Review of a minibinder against an archaeal [Fe-S]-binding protein

The starting design was a helical, 93-residue minibinder that sat against an archaeal [Fe-S]-binding protein mainly through its first, second and fourth helices.

Target sequence: MAKRLAILDANRCVGCQLCMLACSERLGFAGLNKSAIRVVSTGGVERGFTIIVCRACSDPPCARACPEDALRIREGGGVILIPDRCNGCGHCVEACDLGAIRLDEETQKPIVCVYCGYCADFCPHGVIALQEVGR

Starting binder sequence: QFHFRELVKYFFSNLDDKTARLIFRFIKFVVKYGRKNSKKFEEKFTKYMKEVLKNMSPEQAKIFEKVMLVFLFHFKEFRRHFRHRRRFIRRLQ

Computed backbone of the complex, before any changes:
């Protein structure tokens, strides 16, 4: 069964961004930039964080929008980037209903979750976990 | 919470890649071993802190201390290890 990130309880998120640090590093980048998972404030100093991450759609609109077939549909849900095919058009960014895909400003290729679960290892409050699709 | 999130973004935006990667190696070590209450943790913590701090300006080191104290505070298992470590960090400078 394919696995993907599940948001177990967004209300426990404290905005520390350790998940983003972990994701960037796993993808080969330093700092917070170019993380496939994002923590954003929805407002207020005390609470209101939203976690944006690919949910491994069974019929991913990002793949349907790609004119170069650079986003292959992964068995069990989600997509796999084939960078050599990507022309940098950004249609996948617009197509994702969750806002989970951004273009890397340097390469103009999408930053796509690789379903590894590494970000969850660094969450101090159990907000996210890697789970099988359908859970 | 909002202030801390923006402080973290600012901090990493102003670091060179080598230093940022070293800081993550330290965070990874703390996350992996911080739930294990061992003397080896204390020894490796000291070694990592010295390595990280020597690559920072005094201004970066002050921000690093604030960021790391907040990170560690969110890990309950680490608070026993780090309540007195503010003095330790200062001594390394």
């Amino acid at each position: 069964m394919a696995k993907r990130l599940a948001i177990l309880d967004a209300n426990r998120c404290v905005g520390c961004q350790l998940c983003m640090l972990a994701c960037s590093e796993r993808l080969g980048f330093a700092g917070l930039n170019k993380s496939a998972i994002r923590v954003v404030s929805t407002g207020g100093v005390e609470r209101g964080f939203t976690i944006i991450v690919c949910r491994a759609c069974s019929d991913p609109p990002c793949a349907r929008a790609c004119p170069e077939d650079a986003l292959r549909i992964r068995e069990g849900g989600g997509v796999i980037l084939i960078p050599d095919r990507c022309n940098g058009c950004g249609h996948c960014v617009e197509a994702c209903d969750l806002g989970a895909i951004r273009l890397d400003e340097e390469t103009q290729k999408p930053i796509v979750c690789v379903y590894c679960g590494y970000c969850a290892d660094f969450c101090p409050h159990g907000v996210i976990a890697l789970q099988e699709v359908g859970r | 919470q909002f202030h801390f999130r923006e402080l973290v973004k600012y901090f990493f935006s102003n670091l060179d890649d080598k230093t940022a990667r070293l800081i993550f190696r330290f965070i990874k070590f703390v996350v992996k071993y911080g739930r294990k209450n061992s003397k080896k943790f204390e020894e490796k913590f000291t070694k990592y802190m010295k390595e990280v701090l020597k690559n920072m300006s005094p201004e970066q080191a002050k921000i690093f201390e604030k960021v790391m104290l907040v990170f560690l505070f969110h890990f309950k298992e680490f608070r026993r290890h780090f309540r007195h470590r503010r003095r330790f960090i200062r001594r390394l400078q």

The binder's first helix lay along target C16, Q17, L21 and L32. Its second crossed target L18, L21, E25 and F122, while the fourth helix and the following loop reached target V14, C16, L18 and P124. All structures and binding outcomes here were computed predictions, not measurements. Each mutant was made from, and compared with, the best binder up to that point, called the parent sequence.

The first mutant carried R to P at position 5, where arginine had rested against target Q17 and formed a backbone hydrogen bond to it. Given this replacement, the mutant was expected to surpass the parent sequence in binding. Proline kept the bond and met target G15 and F49, suggesting that a compact ring suited this spot. The replacement was kept.

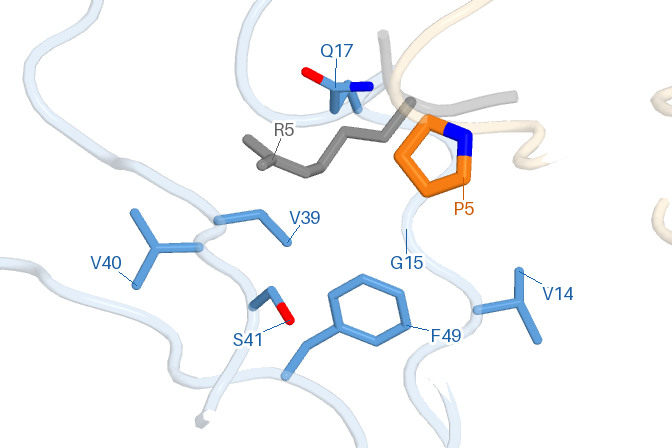
R to P at position 5 near target G15, Q17 and F49, with the old side chain gray, the new one orange and target residues blue. Throughout, dashed lines are the polar contacts of just the one model drawn; the description keeps to bonds found in a majority of the models.

The next mutant combined D to V at position 17 with V to Y at position 31, whose original residues had touched target A30 and F122, respectively. In predicted binding, the pair was a large step backward. No reliable bound arrangement emerged. Tyrosine may have been too bulky, but the two effects could not be separated.

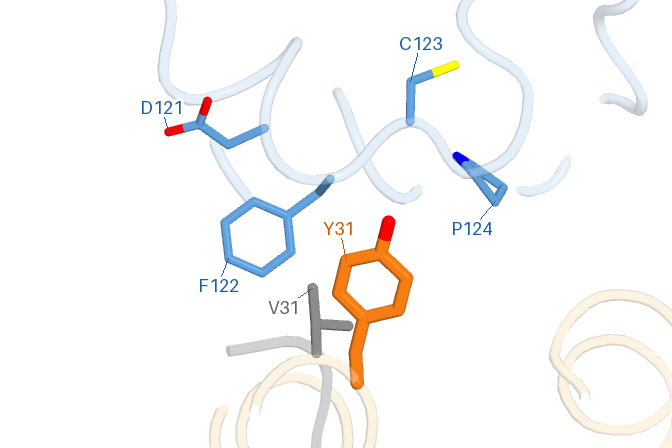
V to Y at position 31 beside target D121, F122, C123 and P124.

K to N at position 9 came with K to R at position 28. Binder K9 had touched target L32, while K28 had met target F122 and formed a salt bridge with E25. The computed call was about level binding, and the parent sequence stayed. Asparagine only grazed L32, and the new arginine kept F122 but left E25. Binder R21 took up that salt bridge, perhaps compensating.

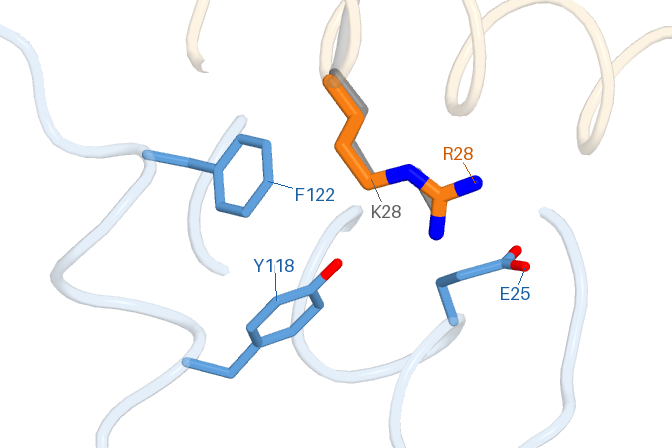
K to R at position 28 with target E25, Y118 and F122.

Another mutant paired F to Y at position 12 with F to M at position 71. The former phenylalanine had touched target L21 and L32, the latter C16 and L18. Carrying both replacements, the binder was predicted to bind better than the parent sequence. Those contacts survived, with tyrosine adding target G31 and methionine adding L21, although binder K28 lost its salt bridge. Fuller packing may have explained the gain, which could not be assigned to either replacement alone. Both were carried forward.

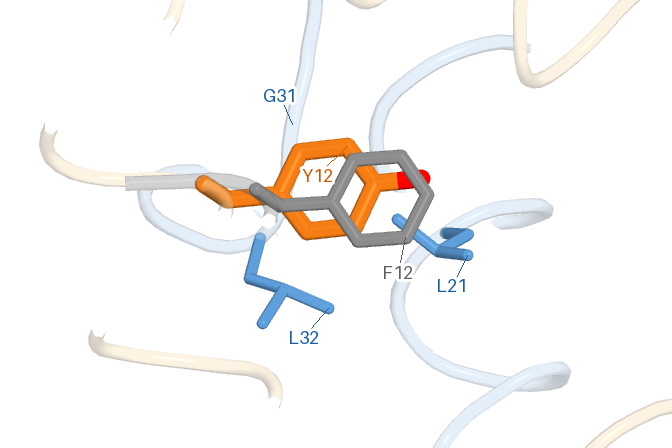
F to Y at position 12 with target L21, G31 and L32.

I to L at position 27 altered a second-helix residue lying against target L18 and F122. Given this replacement, binding was expected to fall far short of the parent sequence. The mutant could not be placed with confidence. Since the two side chains are equal in size, the site probably depended on isoleucine's branching.

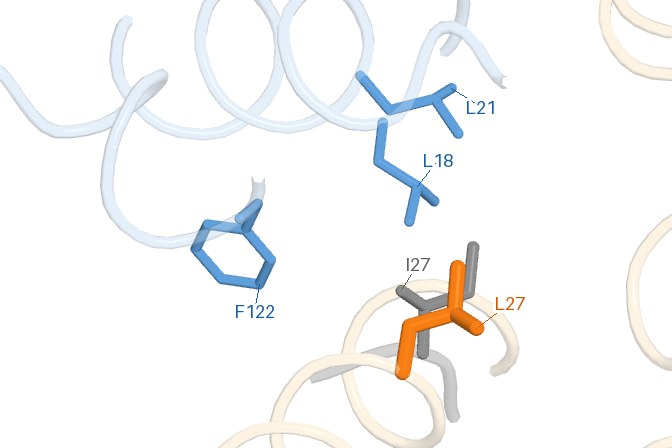
I to L at position 27 among target L18, L21 and F122.

G to A at position 34 changed a second-helix residue that had no lasting contact with the target. In modelled binding, it was an improvement and joined the parent sequence. Alanine made no lasting contact either, though binder F75 gained target C123 and binder V8 drew away from target L32. The contacts offered no clear explanation, but alanine may have steadied the helix.

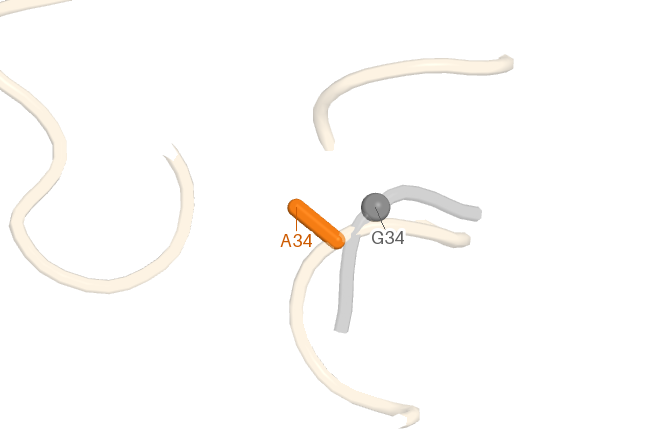
G to A at position 34, with no target residue close enough to draw.

A to R at position 20 was combined with V to S at position 31. Alanine had only brushed target E25, A30 and G31, while valine had leaned on target F122. The prediction here was sharply reduced binding, with no dependable pose. Crowding by arginine, loss of valine's nonpolar contact, or both could have been responsible.

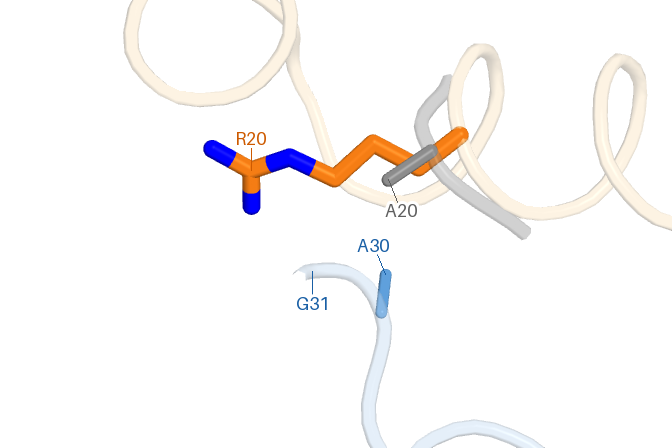
A to R at position 20 beside target A30 and G31.

V to S at position 31 was then tried alone, again changing the residue against target F122. Carrying it, the binder was predicted to bind far worse than the parent sequence, and its placement remained uncertain. Serine was thus sufficient for a large loss, probably because a small polar group could not replace valine against an aromatic ring.

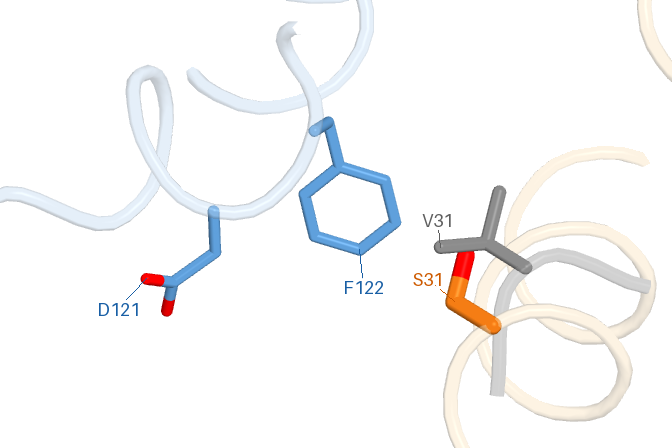
V to S at position 31 near target D121 and F122.

The following mutant joined K to N at position 9 with A to R at position 20. Lysine had lain on target L32, and alanine had skimmed target E25, A30 and G31. Given this pair, binding was expected to fall well below the parent sequence. Arginine reached A30, but asparagine scarcely met target L32 and N33. Binder P5 lost its hydrogen bond, Y12 lost target L32, and D17 lost target A30. Because the asparagine had been tolerated in an earlier pairing, arginine's bulk seemed the likelier cause, though it was not isolated.

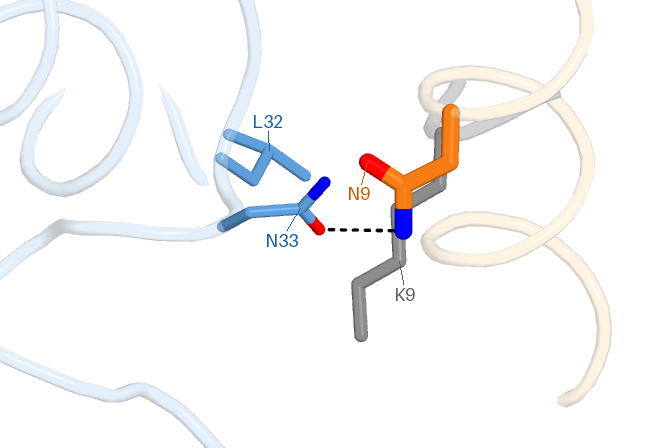
K to N at position 9 near target L32 and N33, with the old binder laid onto the new pose.

F to M at position 24 replaced a ring nestled among target L21, A22, E25, Y118 and F122. In predicted binding, this was a step backward. Methionine held these neighbors except Y118, and binder K28 regained its salt bridge to target E25. The broad ring probably filled this partly aromatic site better than a flexible chain.

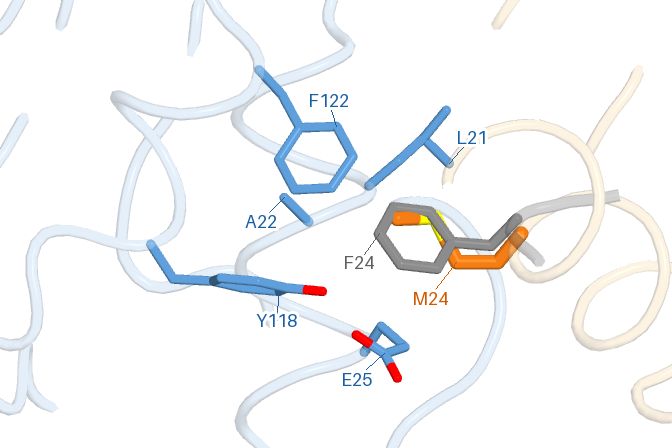
F to M at position 24 among target L21, A22, E25, Y118 and F122.

F to V at position 75 changed the loop residue covering target L18, F122, C123 and P124. The computed call was a steep drop in binding. Valine made only glancing contact with L18 and P124, apparently too short to span this nonpolar patch.

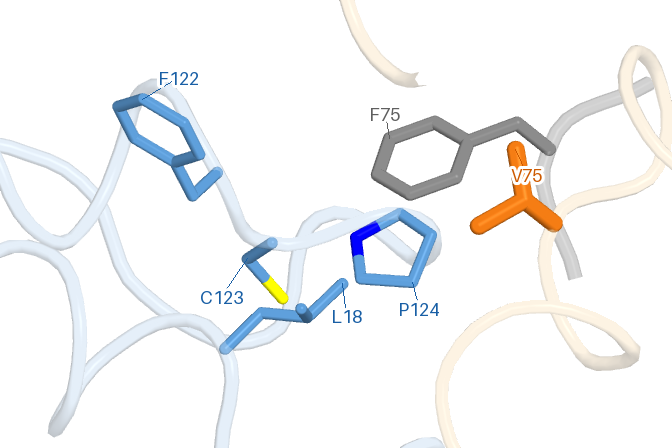
F to V at position 75 with target L18, F122, C123 and P124.

K to R at position 28 was next paired with V to S at position 31, both at sites touching target F122. With these replacements, the binder was expected to bind much worse than the parent sequence. No trustworthy pose emerged. Serine alone had done the same, and arginine evidently offered no rescue.

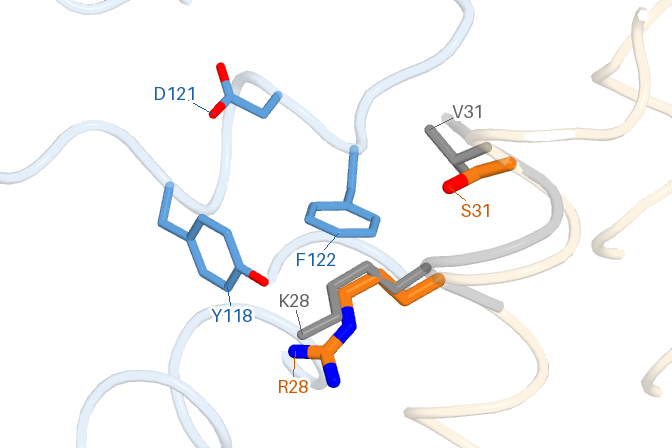
K to R at position 28 and V to S at position 31 near target Y118, D121 and F122.

F to M at position 75 revisited the ring over target L18, F122, C123 and P124. Given methionine, the mutant was predicted to fall far short of the parent sequence in binding. The new side chain retained only P124, which binder H74 no longer touched. A long nonpolar chain seemed a poor substitute for a flat ring.

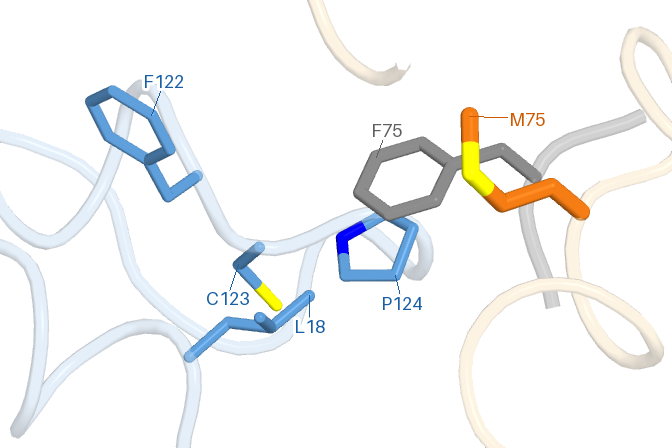
F to M at position 75 beside target L18, F122, C123 and P124.

H to I at position 3 altered a loop residue that had just grazed target G44. In terms of computed binding, it was a setback. Isoleucine settled against target V14, G15 and C16, so the contacts did not explain the loss.

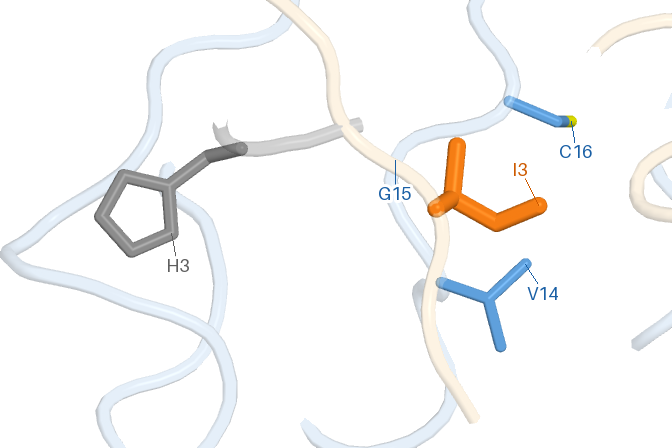
H to I at position 3 near target V14, G15 and C16, with the old binder laid onto the new pose.

F to Y at position 75 added a hydroxyl to the ring contacting target L18, F122, C123 and P124. The call was that predicted binding went down, though less than with valine or methionine. Tyrosine kept L18 and P124 and hydrogen-bonded to the F122 backbone, but gave up packing against F122 and C123. The ring probably preserved part of the fit, while the new bond did not repay the lost packing.

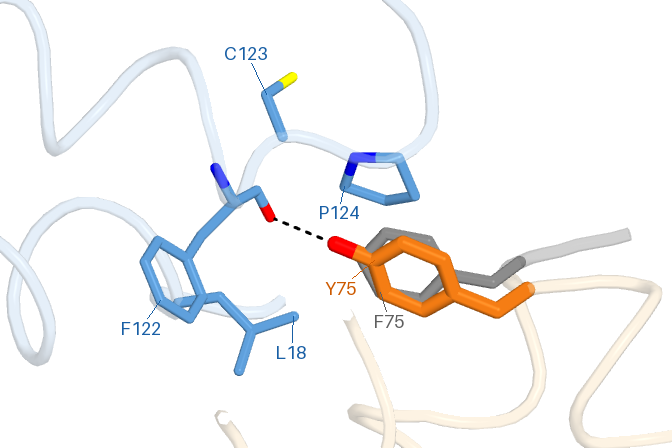
F to Y at position 75 among target L18, F122, C123 and P124.

H to V at position 74 changed a fourth-helix residue touching target V14 and P124. Carrying valine, the binder was modelled as binding far worse than the parent sequence. Valine reached only P124, while binder M71 lost target C16 and binder D17 and R21 lost target A30. Histidine's reach may have helped seat the whole binder.

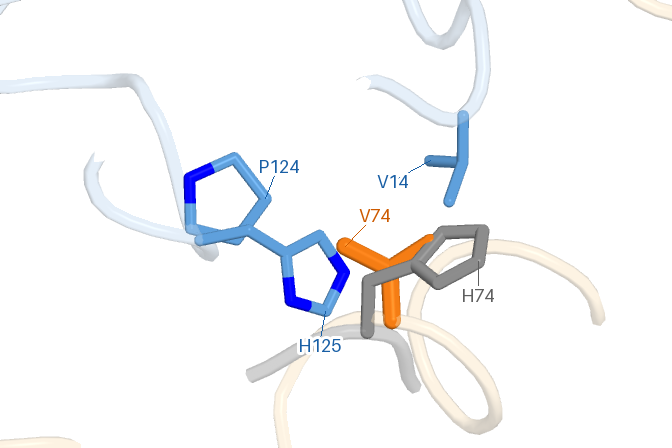
H to V at position 74 with target V14, P124 and H125.

V to T at position 8 replaced a first-helix residue in light contact with target C16, Q17 and L32. Given threonine, binding was expected to fall far below the parent sequence. The new residue brushed only Q17, binder P5 lost its hydrogen bond, and binder K9 left target L32. A hydroxyl in place of a methyl may have unsettled this helix's packing.

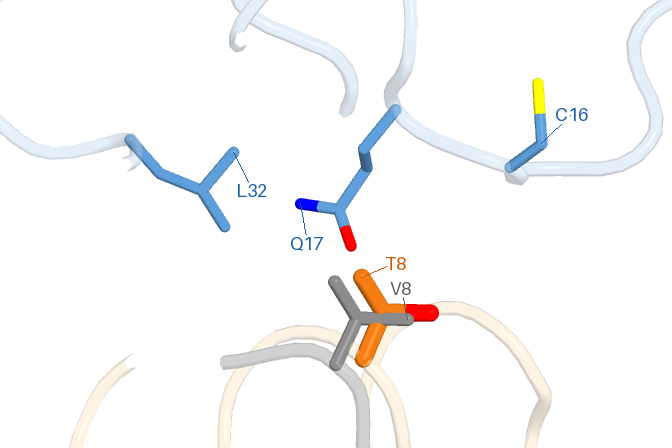
V to T at position 8 near target C16, Q17 and L32.

The best design overall carried R to P at position 5, F to Y at position 12, G to A at position 34 and F to M at position 71. It was predicted to bind far better than the starting design, with a confidently modelled interface.

Final binder sequence: QFHFPELVKYFYSNLDDKTARLIFRFIKFVVKYARKNSKKFEEKFTKYMKEVLKNMSPEQAKIFEKVMLVMLFHFKEFRRHFRHRRRFIRRLQ

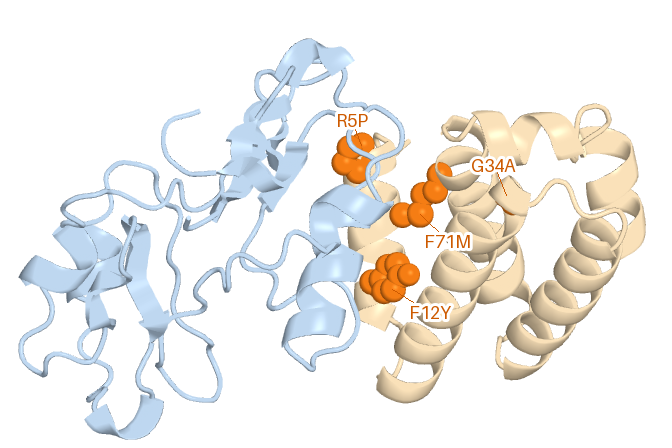
The final complex, with the target pale blue, the binder pale orange and side chains that differ from the start as orange spheres.

The predictions favored closely fitted nonpolar coverage of target L18, L21, F122 and P124. On the binder, that meant phenylalanine at positions 24 and 75, isoleucine at 27 and valine at 31, with histidine at 74 reaching target V14. They also favored proline at 5, valine at 8, alanine at 34, and tyrosine at 12 together with methionine at 71. Binder R21 supplied a salt bridge to target E25 and a hydrogen bond to the target G28 backbone, though it was never varied.

The predictions disfavored small polar residues at binder positions 8 and 31, loss of the rings at 24, 74 and 75, isoleucine at 3 and probably a bulky residue at 20. Even leucine at 27 and tyrosine at 75 lowered predicted binding, suggesting that this surface required the particular shape of a side chain as well as its general chemistry.